Target, an SH3 domain-containing protein from Sphingomonas: MPIDLRVDAVRGDLADVDLADRVFAPHYAKACAFNVIATTELRAAPSAEAETMVSLNPGEQFDLLDISGGWGWGRSAGAVGYVVSNAIEPL

Starting design, a 65-residue minibinder: NPLTEEEREFYLAYEQYKQDKFNDLYEYFLAKTGDEDEAERQARIIHDERLGEAGYIQFEAYFRR

This is the structural model for those sequences.
């Protein structure tokens, strides 16, 4: 199956451990369940100016794979991207 | 079985990576809670969930057994 970076959690330094049989990555992580707690945007890059992929509302789940520098990276609403970390918290 | 030089370097780099990612989680939880002890406690829980078992999978991907 070809990799689609919009929905498969892989980037240059990290991949979802569930993809380890399909992709090579420098590091792997297991997704952790978080909850969206404020209306926010899932973005293509860790920047407030980055393209919005989809809007997220409170109560949606965010499957976190990395958190750093004020940004969470993971999967929500059928897409993989970045969300401001203050808009999420663990389930 | 003795570790090769490459395997030892992998484990050392992986341990440093885990420490760096723990520090990132700690800072996130410190900003959320304002409490160092609670931030450490919550960071440890998520850290272990994220990376507790991923190292064996990463080792297999690099070296195949």
């Amino acid at each position: 199956m070809p990799i689609d970076l919009r929905v498969d959690a892989v980037r240059g330094d990290l991949a979802d451990v569930d993809l380890a049989d399909r992709v090579f990555a420098p590091h792997y992580a297991k997704a952790c369940a978080f909850n969206v707690i404020a209306t926010t945007e899932l973005r293509a890059a860790p920047s407030a100016e980055a393209e919005t992929m989809v809007s997220l509302n409170p109560g949606e789940q965010f499957d976190l794979l990395d958190i750093s520098g004020g940004w969470g990276w993971g999967r929500s609403a059928g897409a993989v991207g970045y969300v401001v970390s203050n808009a999420i918290e663990p389930l | 079985n003795p570790l090769t030089e490459e395997e030892r370097e992998f484990y050392l780099a992986y341990e440093q990576y885990k420490q760096d990612k723990f520090n990132d989680l700690y800072e996130y939880f410190l900003a959320k809670t304002g409490d160092e002890d609670e931030a450490e406690r919550q960071a440890r829980i998520i850290h272990d969930e994220r990376l507790g078992e991923a190292g064996y999978i990463q080792f297999e991907a690099y070296f195949r057994r």

The binder meets the site with two helices. Helix 1 lies against target strand residues including Phe34, Asp66, Ile67, Ser68 and Pro90. Helix 2 runs from target Phe34 and Cys32 past Ala29, Tyr28 and His27 toward Val17 and Phe24. Each step mutates the current lead, the best design so far, which at first is the starting design. All structures and binding effects described here are computed predictions, not measurements.

The first step evaluates Tyr17Ser, and the result is predicted to be a far looser binder than the current lead. Binder Tyr17, on helix 1, rests against target His27, which serine only grazes. Helix 2 also loses contacts with target Tyr28, Ala29 and Leu65. The large aromatic ring probably supplies packing that a small polar side chain cannot.

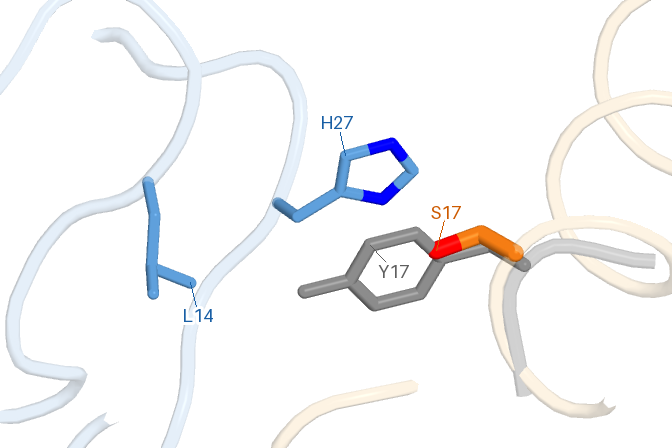
Tyr17Ser near target Leu14 and His27, with the old side chain in gray, the new one in orange and target residues in blue. In every panel, a dashed line is a polar contact in that particular model; only those that persist from model to model count as bonds in the text.

In the Tyr28Trp variant, the predicted interaction is weakened. Binder Tyr28, on helix 1, nestles against target Phe34, Ile67 and Ser85 and hydrogen-bonds to the Ile88 backbone. Tryptophan keeps that packing and reaches target Pro90, but bonds to Ser85 instead. Binder Lys32 also loses its hydrogen bonds to the target backbone, suggesting that the larger ring disturbs its polar surroundings.

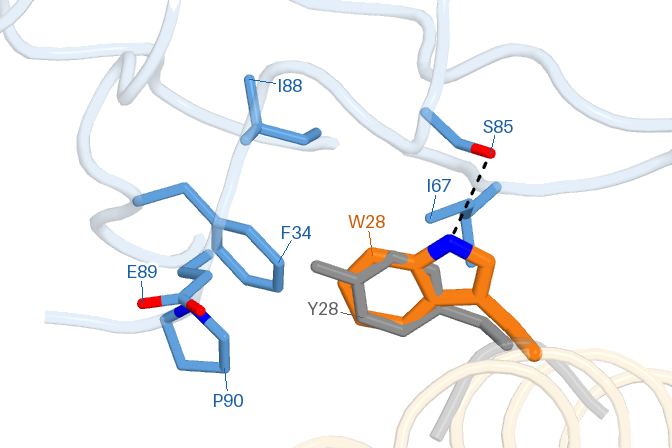
Tyr28Trp among target Phe34, Ile67, Ser85, Ile88 and Pro90.

After Arg50Tyr, the binder is expected to hold the target more loosely than the current lead does. Binder Arg50, on helix 2, lies against target Ala29, Cys32 and Leu65 and forms a salt bridge with Asp66. Tyrosine retains the packing and replaces the bridge with hydrogen bonds. However, binder Ile46 loses target Phe34 and binder Tyr62 loses target Pro26, so the rigid ring may fit at the expense of the rest of the helix.

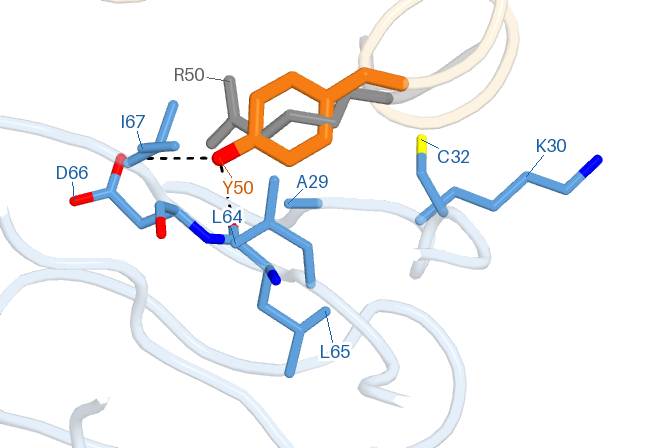
Arg50Tyr beside target Ala29, Cys32, Leu65 and Asp66.

With Tyr14Asp, computed binding gets worse. Both side chains only brush target His27 from helix 1, so direct contacts do not explain the result. The effect may be indirect, since binder Gln58 and Tyr62 lose hydrogen bonds to the target backbone.

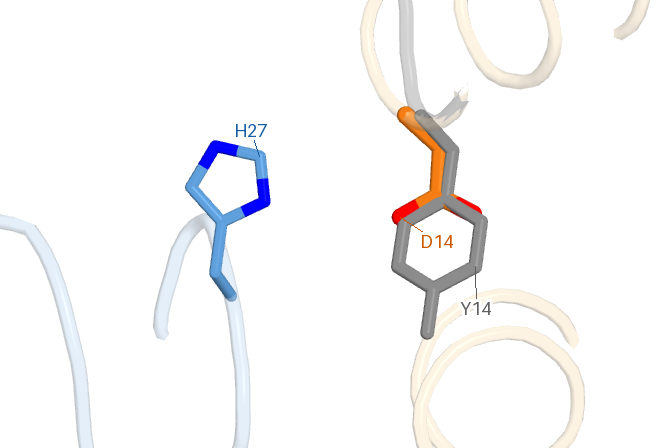
Tyr14Asp near target His27.

The next mutation is Asp24Leu, giving a far looser predicted binder than the current lead. Binder Asp24, on helix 1, touches target Ser68 and hydrogen-bonds to it. A leucine side chain cannot make that bond, but the variant cannot be placed reliably on the target, so the cause of the drop is uncertain.

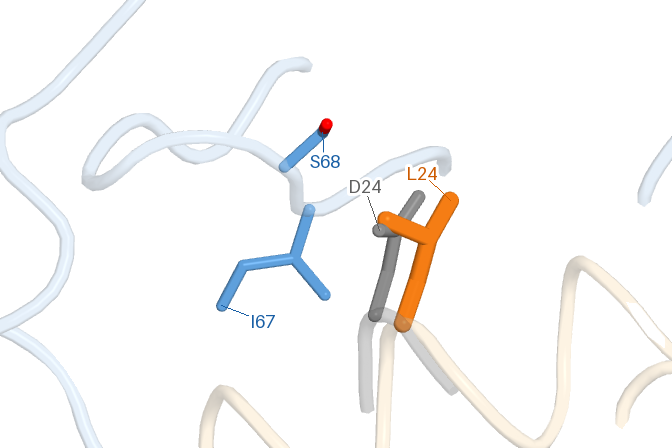
Asp24Leu, laid onto the earlier design's pose, near target Ile67 and Ser68.

In the variant combining Glu49Gln and Arg50Ile, the modelled interaction is strengthened. Binder position 49 stays against target Cys32. Binder Ile50 gives up the salt bridge to target Asp66 and trades Leu65 for Leu64, while keeping Ala29, Cys32 and the backbone hydrogen bond with Lys30. Elsewhere, binder Glu53 gains a salt bridge to target Lys30, and binder Tyr17 and Ala54 reach target Leu14 and Val17, respectively, although binder Gln58 releases target Pro26 and His27. A compact hydrophobic side chain plausibly suits this largely nonpolar patch, but neither mutation can be credited alone. Both are carried forward.

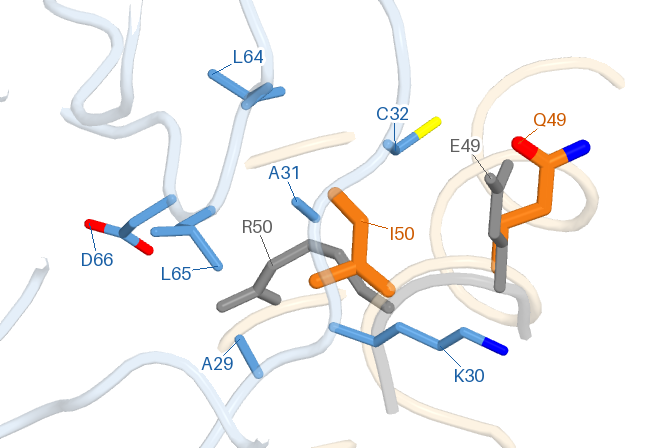
Glu49Gln and Arg50Ile beside target Ala29, Lys30, Cys32, Leu64 and Asp66.

After Tyr17Glu, the binder is predicted to grip more loosely than the current lead. Binder Tyr17 now spans target Leu14 and His27, whereas glutamate reaches only His27. Binder Leu51 and Ala54 lose packing too. A charged carboxylate is probably a poor substitute for a ring beside a leucine.

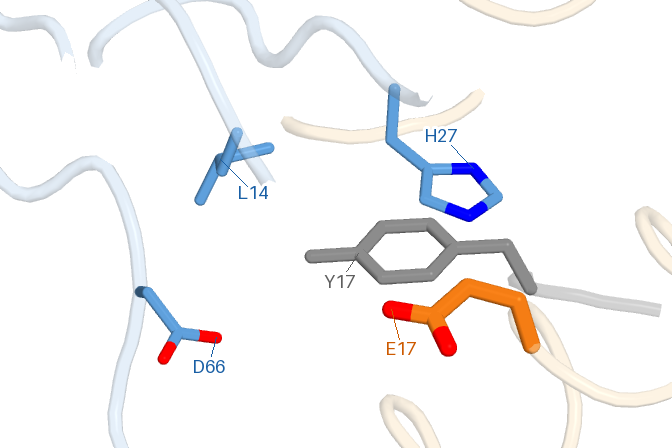
Tyr17Glu near target Leu14, His27 and Asp66.

As for Ile46Leu, predicted binding worsens. From helix 2, binder Ile46 touches target Cys32, Phe34 and Pro90. Leucine misses Pro90, while binder Gln49 and Ile50 lose target Cys32 and Leu64, respectively. Because the two side chains are isomers, the position of the branch appears to matter here.

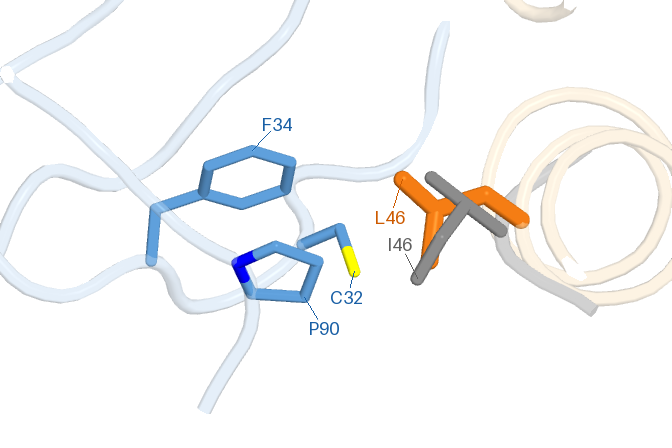
Ile46Leu beside target Cys32, Phe34 and Pro90.

Tyr28His and Leu51Thr are evaluated together, and the result is modelled as about as tight a binder as the current lead. Binder His28 keeps target Ile67 and Ser85, loses Phe34, and hydrogen-bonds to Ser85 in place of the Ile88 backbone. On helix 2, threonine gives up the contact of binder Leu51 with target Ala29. New hydrogen bonding, including from binder Gln58 to the target Tyr28 backbone, may offset the lost packing. Neither mutation is kept.

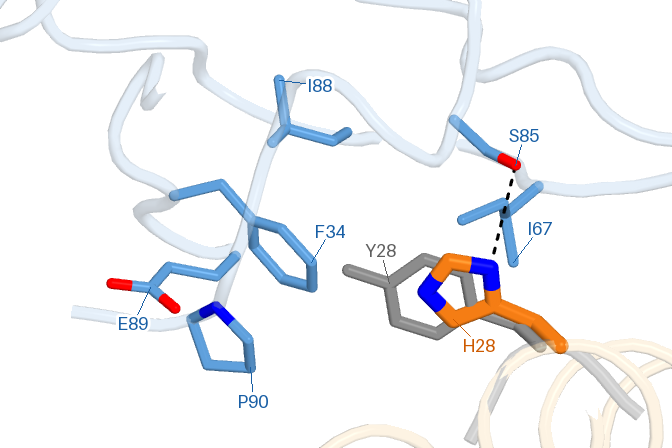
Tyr28His among target Phe34, Ile67, Ser85 and Ile88.

In the Tyr62Arg variant, the computed interaction is strengthened. Binder Tyr62, near the end of helix 2, leans on target Phe24 and Tyr28 and hydrogen-bonds to the latter. Arginine makes no persistent contact here, so the contacts do not account for the gain. Longer-range attraction to acidic target residues is one possibility. The mutation joins the current lead.

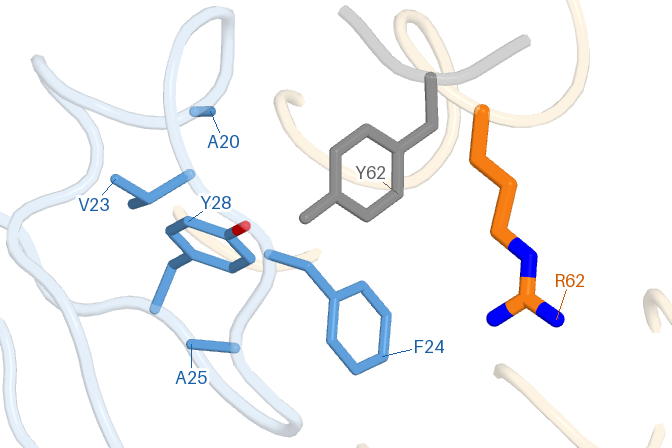
Tyr62Arg near target Ala20, Phe24 and Tyr28.

After Lys32Arg, the binder is expected to hold on about as tightly as the current lead. Binder Lys32, on helix 1, hydrogen-bonds to the backbone of target Asn86 and Ile88 and forms a salt bridge with Glu89. Arginine loses the Asn86 bond but preserves the rest, as befits a conservative exchange. Lysine stays.

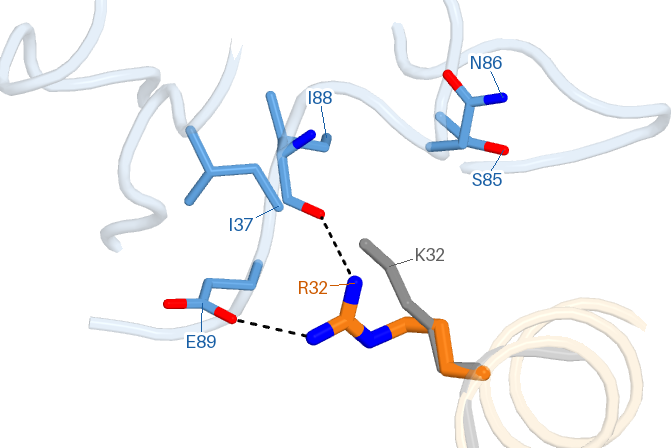
Lys32Arg beside target Asn86, Ile88 and Glu89.

With Gln58Ala, predicted binding gets better. In the current lead, binder Gln58 on helix 2 has lost its original hydrogen bonds and simply touches target Tyr28. Alanine keeps that contact, and binder Ala61 now meets target Ala20 and Asp21. Trimming a long polar side chain may let this end of the helix settle closer. The mutation is carried forward.

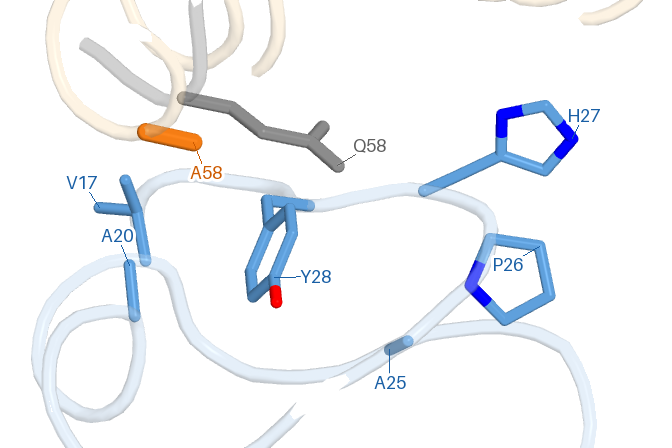
Gln58Ala near target Val17, Ala20, Pro26, His27 and Tyr28.

Next comes Tyr17Ile, which yields a looser predicted binder than the current lead. Isoleucine touches target His27 but not Leu14, and binder Lys21 ends up near the like-charged target Arg11. Together with the serine and glutamate results, this suggests that the position needs the reach and flat face of tyrosine, beyond mere hydrophobicity.

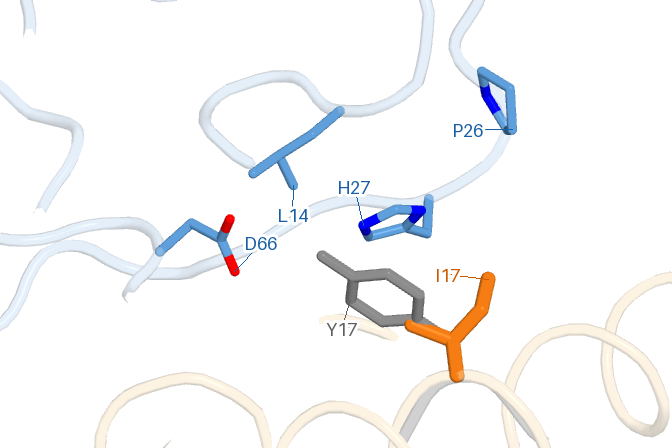
Tyr17Ile near target Leu14, Pro26, His27 and Asp66.

In the variant carrying Phe10Val and Ala61Asp, the modelled interaction is greatly weakened. Binder Phe10, on helix 1, only skims target Tyr28, while binder Ala61 sits against target Ala20 and Asp21. Neither replacement keeps a stable contact, and new contacts from binder Phe59 and Arg62 to target Tyr28 do not compensate. Repulsion between the new aspartate and target Asp21 is plausible, though the effects of the two mutations cannot be separated.

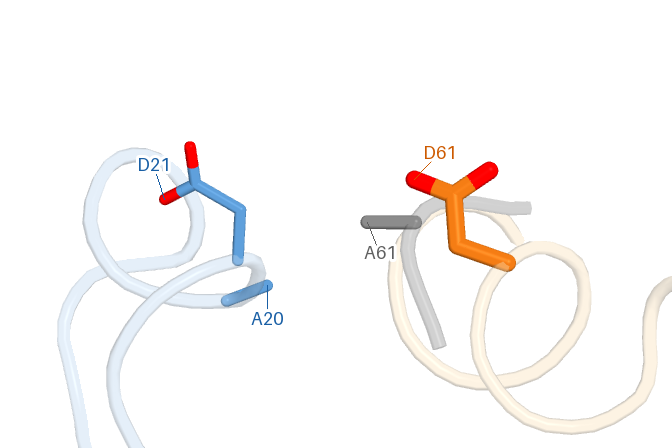
Ala61Asp beside target Ala20 and Asp21.

After Lys32Leu, the predicted hold is about as tight as that of the current lead. Leucine forfeits the hydrogen bonds to target Asn86 and Ile88 and the salt bridge to Glu89, and only grazes Glu89 and Pro90. Those polar contacts seem to add little net benefit, perhaps because water competes for them. The mutation is not adopted.

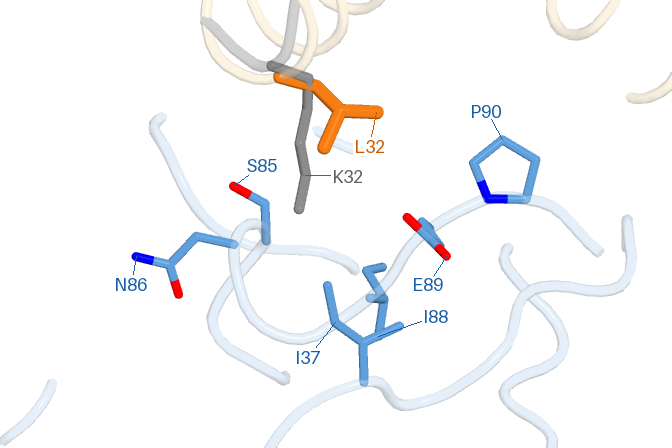
Lys32Leu near target Asn86, Ile88, Glu89 and Pro90.

With Phe29Met, computed binding stays about where it was. Binder Phe29, on helix 1, rests on target Pro90, which methionine scarcely reaches, and binder Lys32 loses its bridge to target Glu89. This part of the interface appears tolerant. Phenylalanine is retained.

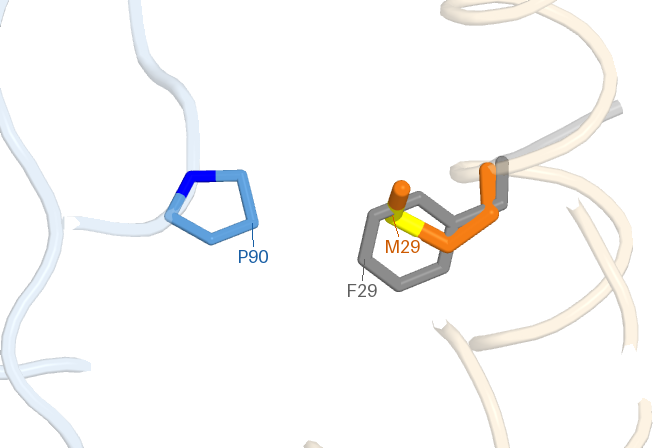
Phe29Met beside target Pro90.

Asp24Leu is evaluated again, now on the updated design, and is predicted to bind about as tightly as the current lead. Binder Asp24 here touches target Ser68 without a hydrogen bond, and leucine does the same. Having no bond to lose may contribute to the contrast with the earlier attempt, which shows that a mutation's effect can depend on its background. Aspartate stays.

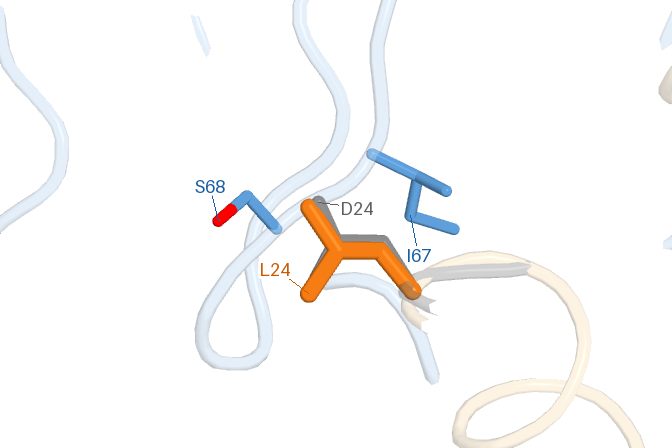
Asp24Leu beside target Ile67 and Ser68.

The best design overall carries Glu49Gln, Arg50Ile, Gln58Ala and Tyr62Arg, all on helix 2. Its interface is modelled with confidence, and it is predicted to bind far better than the starting design.

Final design: NPLTEEEREFYLAYEQYKQDKFNDLYEYFLAKTGDEDEAERQARIIHDQILGEAGYIAFEARFRR

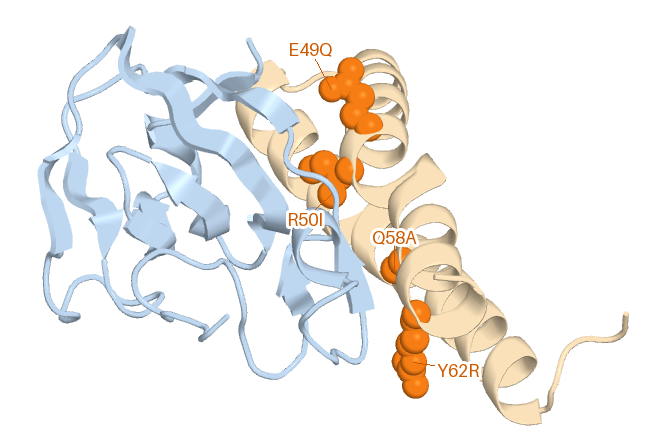
The whole final complex, with the target in pale blue, the binder in pale orange and the side chains that differ from the start as orange spheres.

Against this target, the predictions favor closely fitted, mostly nonpolar packing. On helix 1, they favor tyrosine at binder position 17, spanning target Leu14 and His27, and tyrosine at 28, against target Phe34, Ile67 and Ser85, although histidine is tolerated there alongside Leu51Thr. On helix 2, they favor isoleucine at 46, over target Cys32, Phe34 and Pro90, and isoleucine at 50, introduced with Gln49, over target Ala29, Cys32 and Leu64. Toward the helix end, they favor alanine at 58, probably a small uncharged residue at 61, and arginine over tyrosine at 62. Binder positions 29 and 32 accept the substitutions tried, while position 24 depends on context.

The predictions argue against serine, glutamate or isoleucine at binder position 17, tryptophan at 28, leucine at 46, tyrosine at 50 and aspartate at 14. They also disfavor Ala61Asp combined with Phe10Val, which suggests keeping negative charge away from target Asp21.